The target is a PepSY domain-containing protein from Hyphomicrobium sp., possibly a single domain of it: MPIHVSEAQAAEEAAVIAAQIRKQGFVCDRPLRAEAERERSKPNEAVWVLKCQNATYRVRLIPKRAADVERID

The starting binder was an antibody Fv: VH: QVQLQQSGAELMNPGASVKISCKSTGYNFNIYPIEWVKQRPGHGLEWMGEILPGLNYINHNEKFKGKAIFTADASSNTAYMELSSLTSEDSAVYYCARSSGGPFFGSEYWGQGTLVTVSA VL: DVLMTQTPLSLPVSLGDQASISCRSSQTLLYKNGKNNLEWYLQKPGQSPKLLIYKISNRASGVPDRVSGSGSGTDFTLKISRVEAEDLGVYYCFQGNRNSLTFGGGTKLEIK

The two are predicted to dock like this:
């Protein structure tokens, strides 16, 4: 039987993305979830929506660059 | 202090596969990308791709898609690159490096390199 | 795909000389969004590459003031004001965007 992605893995993804934006000076009081935004993603440019307790961010991951971060709430 | 320690030199037959390791110490492995760079004599440096271990997120140079597979094992703080269907074109020194990831970008930390030699 | 052309391929100097190394990109490296991934690396014989410069002109930790970077558009320059023995080796420029991450071909800084 395959083991599907758990809430623990989803929390880990949110924590990793939150760590990146915090290094860049963005406030994320508590990372709650992160979801891939496939319609905005391109090869080598993954787009995620990160929900923090204080804010929601769109985060664009680009190779060897600081993430492009936009508050969307 | 950040350190990247690579596995030792490999002498390989054509058509075989090889897996190179890059063990990290001194930082949170899951939140910084590990990138891979190829250096052939006469061809300089080539960026091959990177993995962000905590997301299992891979960015790659299209040239190496299908040649190189990137993985990571968070329990051992080790990133891996596997090269398949080896030819003499794959004879090179391969480096792992850590991107800064924060507000500064650049590959600040490098492994010592792994020489792969594919016999003719 | 962004090609990075370095000149000269070899730069013989005497210790104490000023050295200047050029890197030219096949496309304008625009600073929209304030994120330009142009870097310089030094590789000494038998060693791994070492980051010298990021974002065109910012020195990495431990890089002396005599090493500087400049440029814009398609033309970028690394300068060493007074070459010391520790500066000898091969210099590479590097640029990256989501589609193309490329090194220049290298410039060997060596003693006359």
């Amino acid at each position: 039987m395959p083991i599907h992605v758990s809430e623990a893995q989803a929390a880990e993804e949110a924590a990793v993305i939150a760590a990146q934006i915090r290094k860049q000076g963005f406030v994320c009081d508590r990372p709650l979830r992160a979801e891939a935004e496939r319609e905005r993603s391109k090869p080598n440019e993954a787009v995620w929506v990160l929900k923090c307790q204080n804010a929601t961010y769109r985060v664009r991951l680009i190779p060897k660059r600081a993430a492009d971060v936009e508050r969307i709430d | 202090q950040v350190q990247l320690q690579q596995s030792g030199a490999e002498l390989m037959n054509p058509g075989a596969s090889v897996k190179i390791s890059c063990k990290s110490t001194g930082y949170n492995f899951n939140i910084y990308p590990i990138e891979w760079v190829k250096q052939r004599p006469g061809h300089g440096l080539e960026w091959m791709g990177e993995i962000l271990p905590g997301l299992n997120y891979i960015n790659h140079n299209e040239k190496f898609k299908g040649k190189a597979i990137f993985t990571a094992d968070a329990s051992s703080n080790t990133a891996y690159m596997e090269l398949s269907s080896l030819t003499s074109e794959d004879s090179a020194v391969y480096y792992c490096a850590r991107s800064s990831g924060g507000p500064f970008f650049g590959s600040e930390y490098w492994g010592q390199g792994t020489l792969v030699t594919v016999s003719a | 795909d962004v090609l990075m052309t370095q000149t000269p391929l070899s730069l013989p100097v005497s210790l104490g000389d000023q050295a200047s190394i050029s890197c030219r990109s096949s496309q304008t490296l625009l600073y929209k969004n304030g994120k330009n991934n142009l870097e310089w690396y030094l590789q000494k014989p038998g060693q791994s590459p070492k980051l010298l410069i990021y974002k065109i002109s910012n020195r990495a930790s431990g890089v002396p003031d005599r090493v500087s970077g400049s440029g814009s558009g398609t033309d970028f320059t690394l300068k060493i004001s007074r070459v010391e023995a520790e500066d000898l080796g091969v210099y590479y420029c590097f640029q990256g965007n989501r589609n193309s991450l490329t090194f220049g071909g290298g410039t060997k800084l060596e003693i006359k």

The site had a helical face (target E12 to K23) and a patch of loops and strands around target N44 to W48 and L61 to D68. Heavy-chain CDRs covered the helix, while both chains surrounded target K64. Numbering is sequential along each chain rather than following an antibody scheme. All structures and binding effects here came from computation, not experiment.

## Design 1

If I had to sum up the prediction for heavy-chain L55D/light-chain F94Y, it'd be far worse than the start. Heavy-chain L55 had rested against target E13, V16 and I17, and light-chain F94 against target K64. The variant could not be placed reliably. A carboxylate probably suited that greasy spot beside a glutamate poorly, though the added hydroxyl may also have hurt.

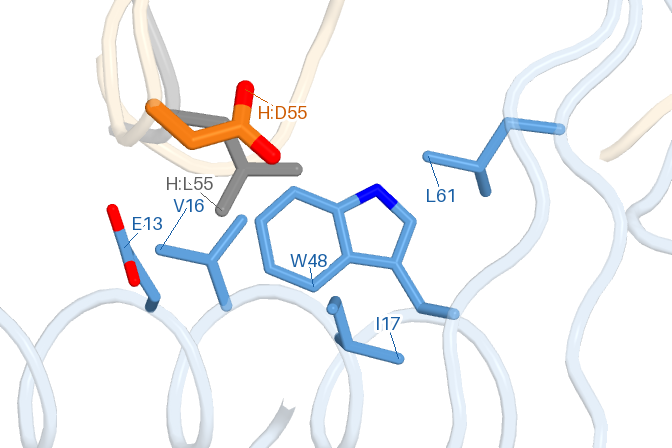
Heavy-chain L55D overlaid on the earlier pose, with the old side chain gray, the new one orange, and target E13, V16, I17, W48 and L61 blue. Each close-up shows one of several predicted models, with close polar atoms joined by dashes; the text goes by what most predictions agree on, which may be fewer bonds.

## Design 2

Heavy-chain E50L/G102I rendered the binder less potent than the start in the model. Position 50 still touched target P63, and I102 reached target K23, which glycine had only grazed. However, hydrogen bonds from heavy-chain I31 to target K23 and from heavy-chain Y57 to target A46 disappeared. Either substitution could have nudged the binder out of register.

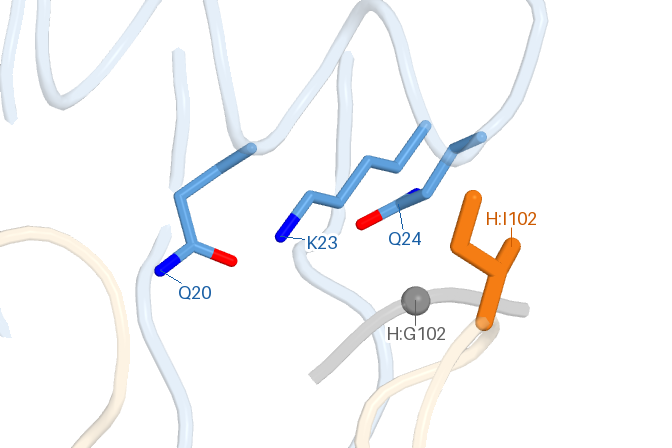
Heavy-chain G102I with target Q20, K23 and Q24.

## Design 3

For heavy-chain I31V/light-chain K35N, predicted binding persisted about unchanged. The shorter valine in CDR-H1 kept target V16 and A19 and the backbone hydrogen bond to K23, but no longer packed against that lysine. Light-chain position 35 went from no stable contact to brushing target R65. Neither substitution was kept.

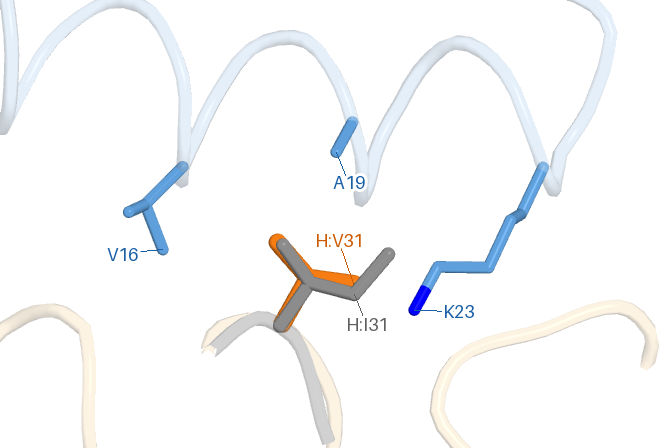
Heavy-chain I31V with target V16, A19 and K23.

## Design 4

The model suggested that heavy-chain Y32N/L55K severely hindered recognition. Y32 had leaned on target K23 and L55 on the helix's hydrophobic patch, and no trustworthy pose emerged without them. Lysine might have complemented target E13, but I suspect V16 and I17 needed nonpolar cover. Losing the aromatic ring could also have contributed.

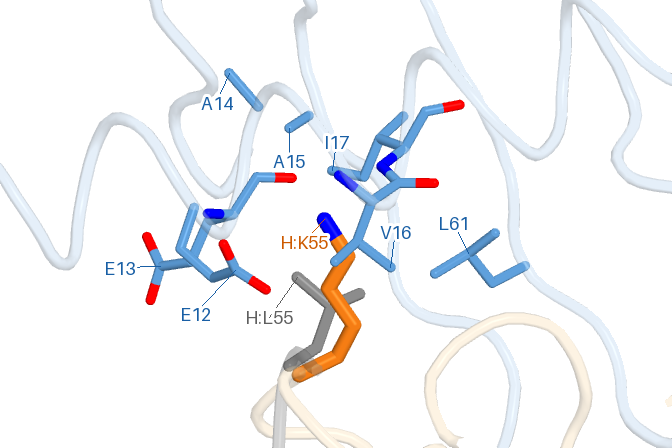
Heavy-chain L55K overlaid on the earlier pose, with target E12 through I17 and L61.

## Design 5

Predicted affinity following heavy-chain I58T/P103I decreased relative to the start. Position 58 had no stable target contact either way. In CDR-H3, proline had grazed target K23, whereas isoleucine lay against Q24 and A66. Meanwhile, light-chain R98 lost its backbone hydrogen bond to target N44. Perhaps the original residues supported loop shapes worth more than the added packing.

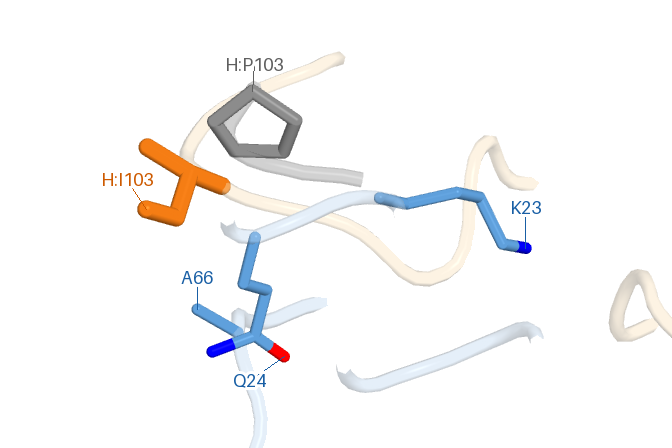
Heavy-chain P103I with target K23, Q24 and A66.

## Design 6

My short verdict on heavy-chain G54N/light-chain K35N, as computed, would be much worse. Heavy-chain G54 had skimmed target E12 and V16, light-chain K35 had no stable contact, and the variant found no dependable pose. Since K35N was tolerated in design 3, G54N was the likelier cause. CDR-H2 may have needed glycine's small size or backbone freedom there.

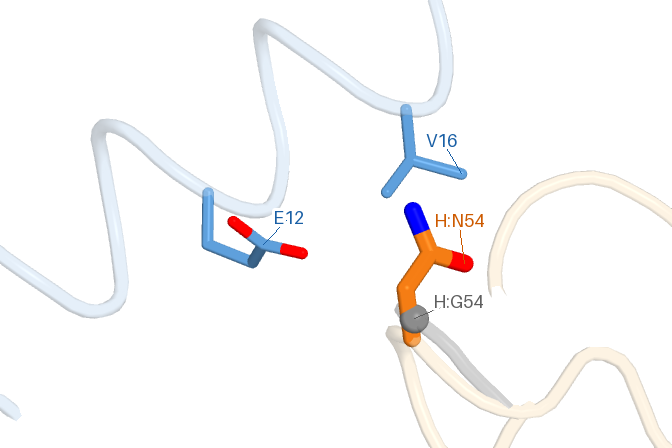
Heavy-chain G54N overlaid on the earlier pose, with target E12 and V16.

## Design 7

Light-chain N37Y/G96S was predicted to make the binder more potent than the start. N37 had hydrogen-bonded to the backbone of target K64 and touched R65. Tyrosine kept the R65 contact, while S96 took over the bond to K64 and used its own backbone to bond to R65, which glycine had hardly reached. Elsewhere, heavy-chain L55 gained target W48, and hydrogen bonds to target Q20 and from light-chain R98 to target N44 were lost. The pair plausibly gripped the target loop better, and this became the best design so far.

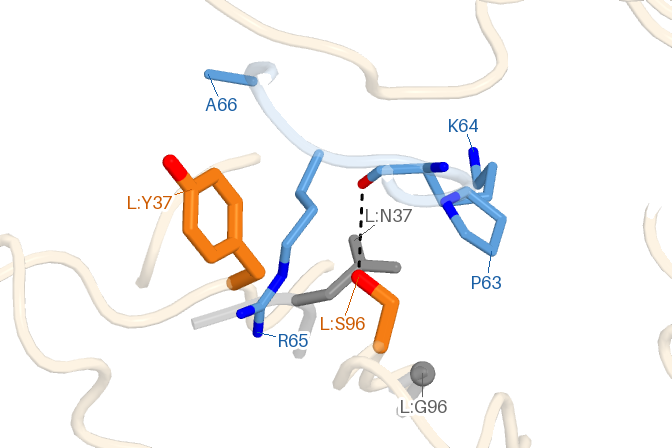
Light-chain N37Y/G96S with target P63, K64, R65 and A66.

## Design 8

With heavy-chain G54D, modelled binding deteriorated sharply against the best design so far. Glycine had just brushed target V16, and aspartate left no credible pose. This time position 54 was changed alone. Repulsion from target E12 and E13 was possible, but a need for glycine would also explain the earlier result with uncharged asparagine.

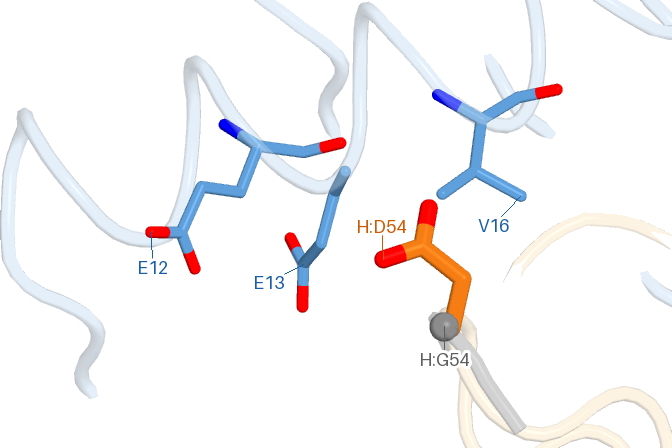
Heavy-chain G54D overlaid on the earlier pose, with target E12, E13 and V16.

## Design 9

The model suggested that light-chain R98G hardly affected recognition. Glycine made only glancing contacts, giving up arginine's salt bridge to target E45 but also removing a positive charge near target R60. Light-chain K32 paired with target D68 while itself approaching R60. These changes may have cancelled, and R98 stayed.

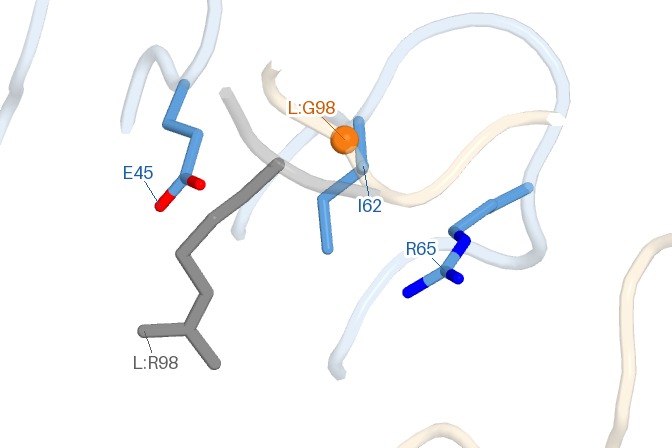
Light-chain R98G with target E45, I62 and R65.

## Design 10

Expected affinity fell steeply following heavy-chain L55K/N59M. L55 had covered target E13, V16, I17 and W48, and N59 had sat against target N44 and P63. No convincing pose remained. Charge at position 55 again looked harmful, although it was never tested alone.

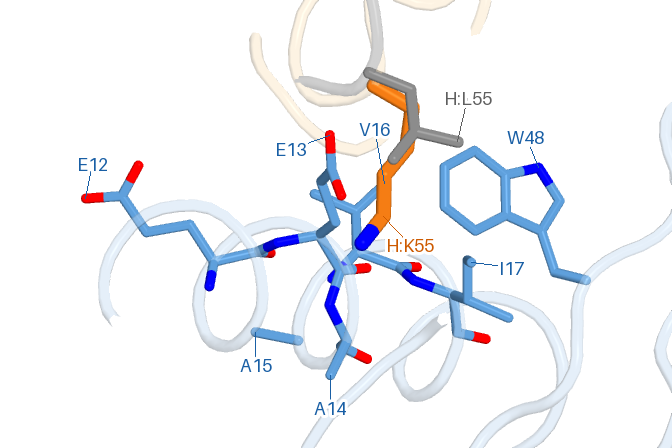
Heavy-chain L55K overlaid on the earlier pose, with target E12 through I17 and W48.

## Design 11

If I had to sum up light-chain Y31F/S96D, it'd be far worse in the prediction. Both new residues touched target R65, as Y31 had, but serine's hydrogen bonds to K64 and R65 vanished. Heavy-chain E35 also lost its salt bridge to target K64, and heavy-chain F105 its packing against K64 and R65. Another acid probably disturbed a lysine pocket that was already acidic.

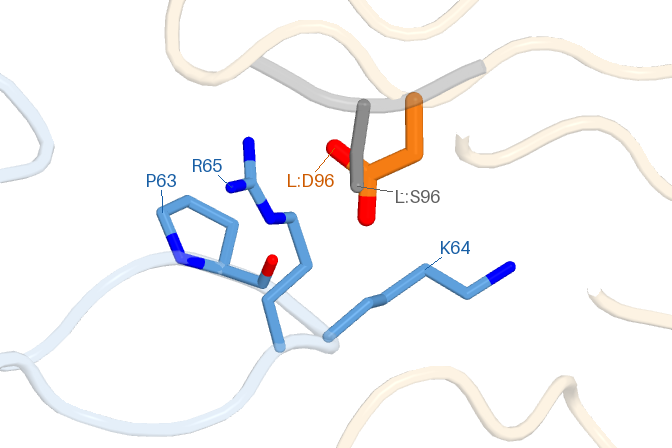
Light-chain S96D with target P63, K64 and R65.

## Design 12

Heavy-chain F105Y left the modelled binder about as potent as the best design so far. Phenylalanine had lain along target K64, R65 and A66, with a backbone hydrogen bond to K64, yet tyrosine held no stable contact. The contacts did not explain why that cost so little. F105 was retained.

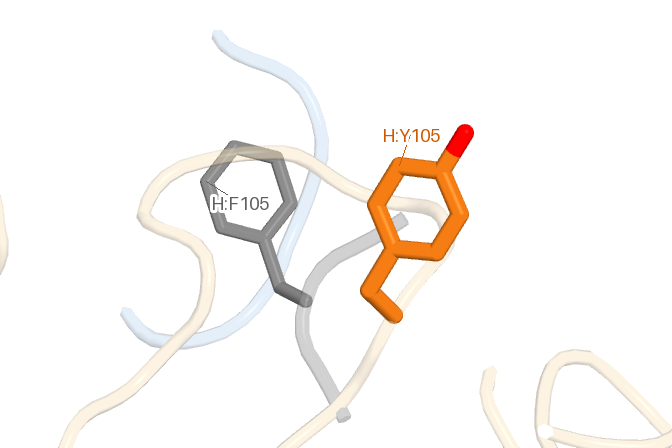
Heavy-chain F105Y with the old binder overlaid on the new pose and no target residue close enough to draw.

## Design 13

For heavy-chain I31D/light-chain N33D, predicted binding improved, and both were carried forward. Heavy-chain D31 gave up isoleucine's contacts with target V16, A19 and K23 and sat near the like-charged E12, which hardly explained a gain. Light-chain position 33 had no stable contact before or after, but its neighbour K32 formed a salt bridge with target D68. That may have helped, though the same bridge appeared in design 9 without a net benefit.

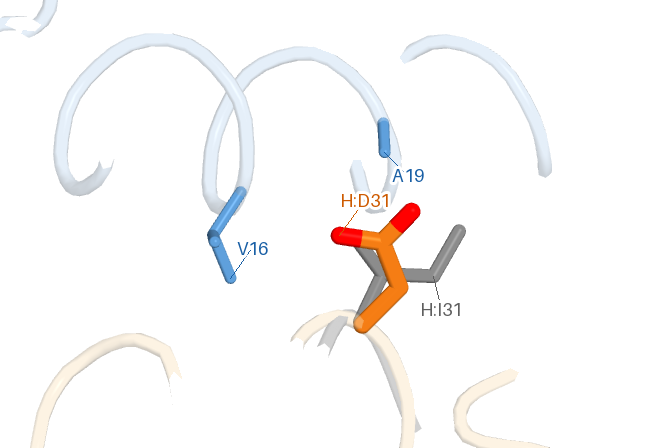
Heavy-chain I31D with target V16 and A19.

## Design 14

The model suggested that heavy-chain Y57R/light-chain S96G made little difference to recognition. Arginine still touched target A46 but lacked tyrosine's hydrogen bonds to the E45 and A46 backbone. Glycine kept the backbone bond to target R65 and lost the bond to K64. Either those bonds mattered little or the substitutions offset each other, and neither was kept.

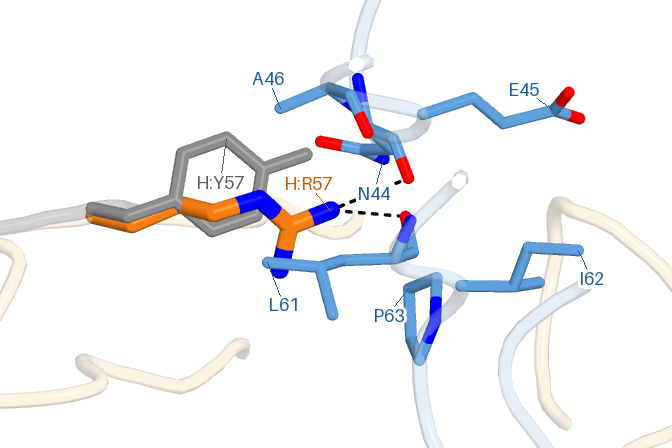
Heavy-chain Y57R with target N44 to A46 and L61 to P63.

## Design 15

Computed affinity increased following heavy-chain Y57N, making this the best design so far. Tyrosine had packed against target A46 and bonded to the backbone there and at E45, whereas asparagine only grazed A46 and L61. Lost contacts did not account for the gain, but a smaller residue may have let CDR-H2 settle more comfortably.

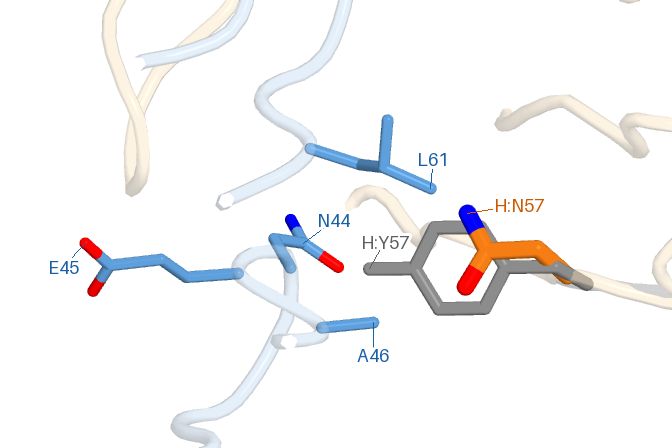
Heavy-chain Y57N with target N44, E45, A46 and L61.

## Design 16

In brief, the prediction for heavy-chain S99R/G101E was much worse. These small CDR-H3 residues had lightly touched target K64 and K23, respectively, and their replacements gave no reliable pose. Arginine may have crowded and repelled K64, or glutamate may have distorted the loop.

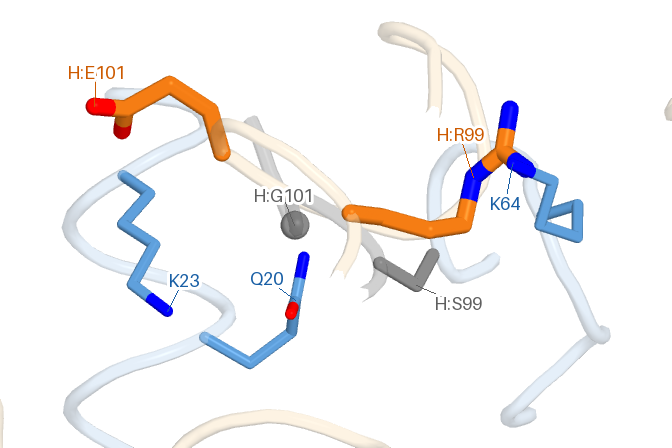
Heavy-chain S99R/G101E overlaid on the earlier pose, with target Q20, K23 and K64.

## What this target wants

The overall best was design 15, which had a confidently modelled interface and was predicted to bind far better than the start. It carried heavy-chain I31D/Y57N and light-chain N33D/N37Y/G96S.

Its sequence: VH: QVQLQQSGAELMNPGASVKISCKSTGYNFNDYPIEWVKQRPGHGLEWMGEILPGLNNINHNEKFKGKAIFTADASSNTAYMELSSLTSEDSAVYYCARSSGGPFFGSEYWGQGTLVTVSA VL: DVLMTQTPLSLPVSLGDQASISCRSSQTLLYKDGKNYLEWYLQKPGQSPKLLIYKISNRASGVPDRVSGSGSGTDFTLKISRVEAEDLGVYYCFQSNRNSLTFGGGTKLEIK

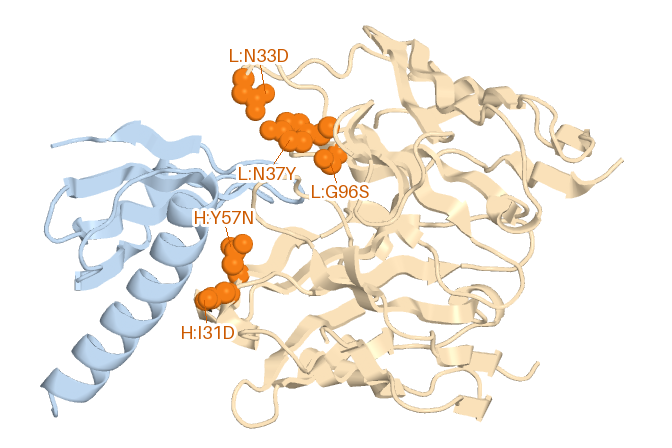
The whole final complex, with the target pale blue, the binder pale orange and side chains that differ from the start as orange spheres.

The predictions favor a pocket around target K64, with acids at heavy-chain E35 and light-chain E39, a hydroxyl at heavy-chain S107, and nonpolar walls from light-chain F94 and L101. Beside it, they favor aromatics at light-chain 31 and 37 against target R65, and a small, uncharged residue at light-chain 96. Light-chain K32 pairs with target D68, while heavy-chain W47, E50 and N59 cradle target P63.

In CDR-H2, they favor hydrophobic heavy-chain L52 and L55 over the patch around target V16, glycine at 54, and a compact asparagine over tyrosine at 57. Heavy-chain 31 and light-chain 98 look more forgiving. The clearest thing to avoid is replacing heavy-chain G54. Charge at heavy-chain 55, an acid at light-chain 96, and large charged residues at heavy-chain 99 and 101 also look unfavorable, though that evidence came from paired substitutions.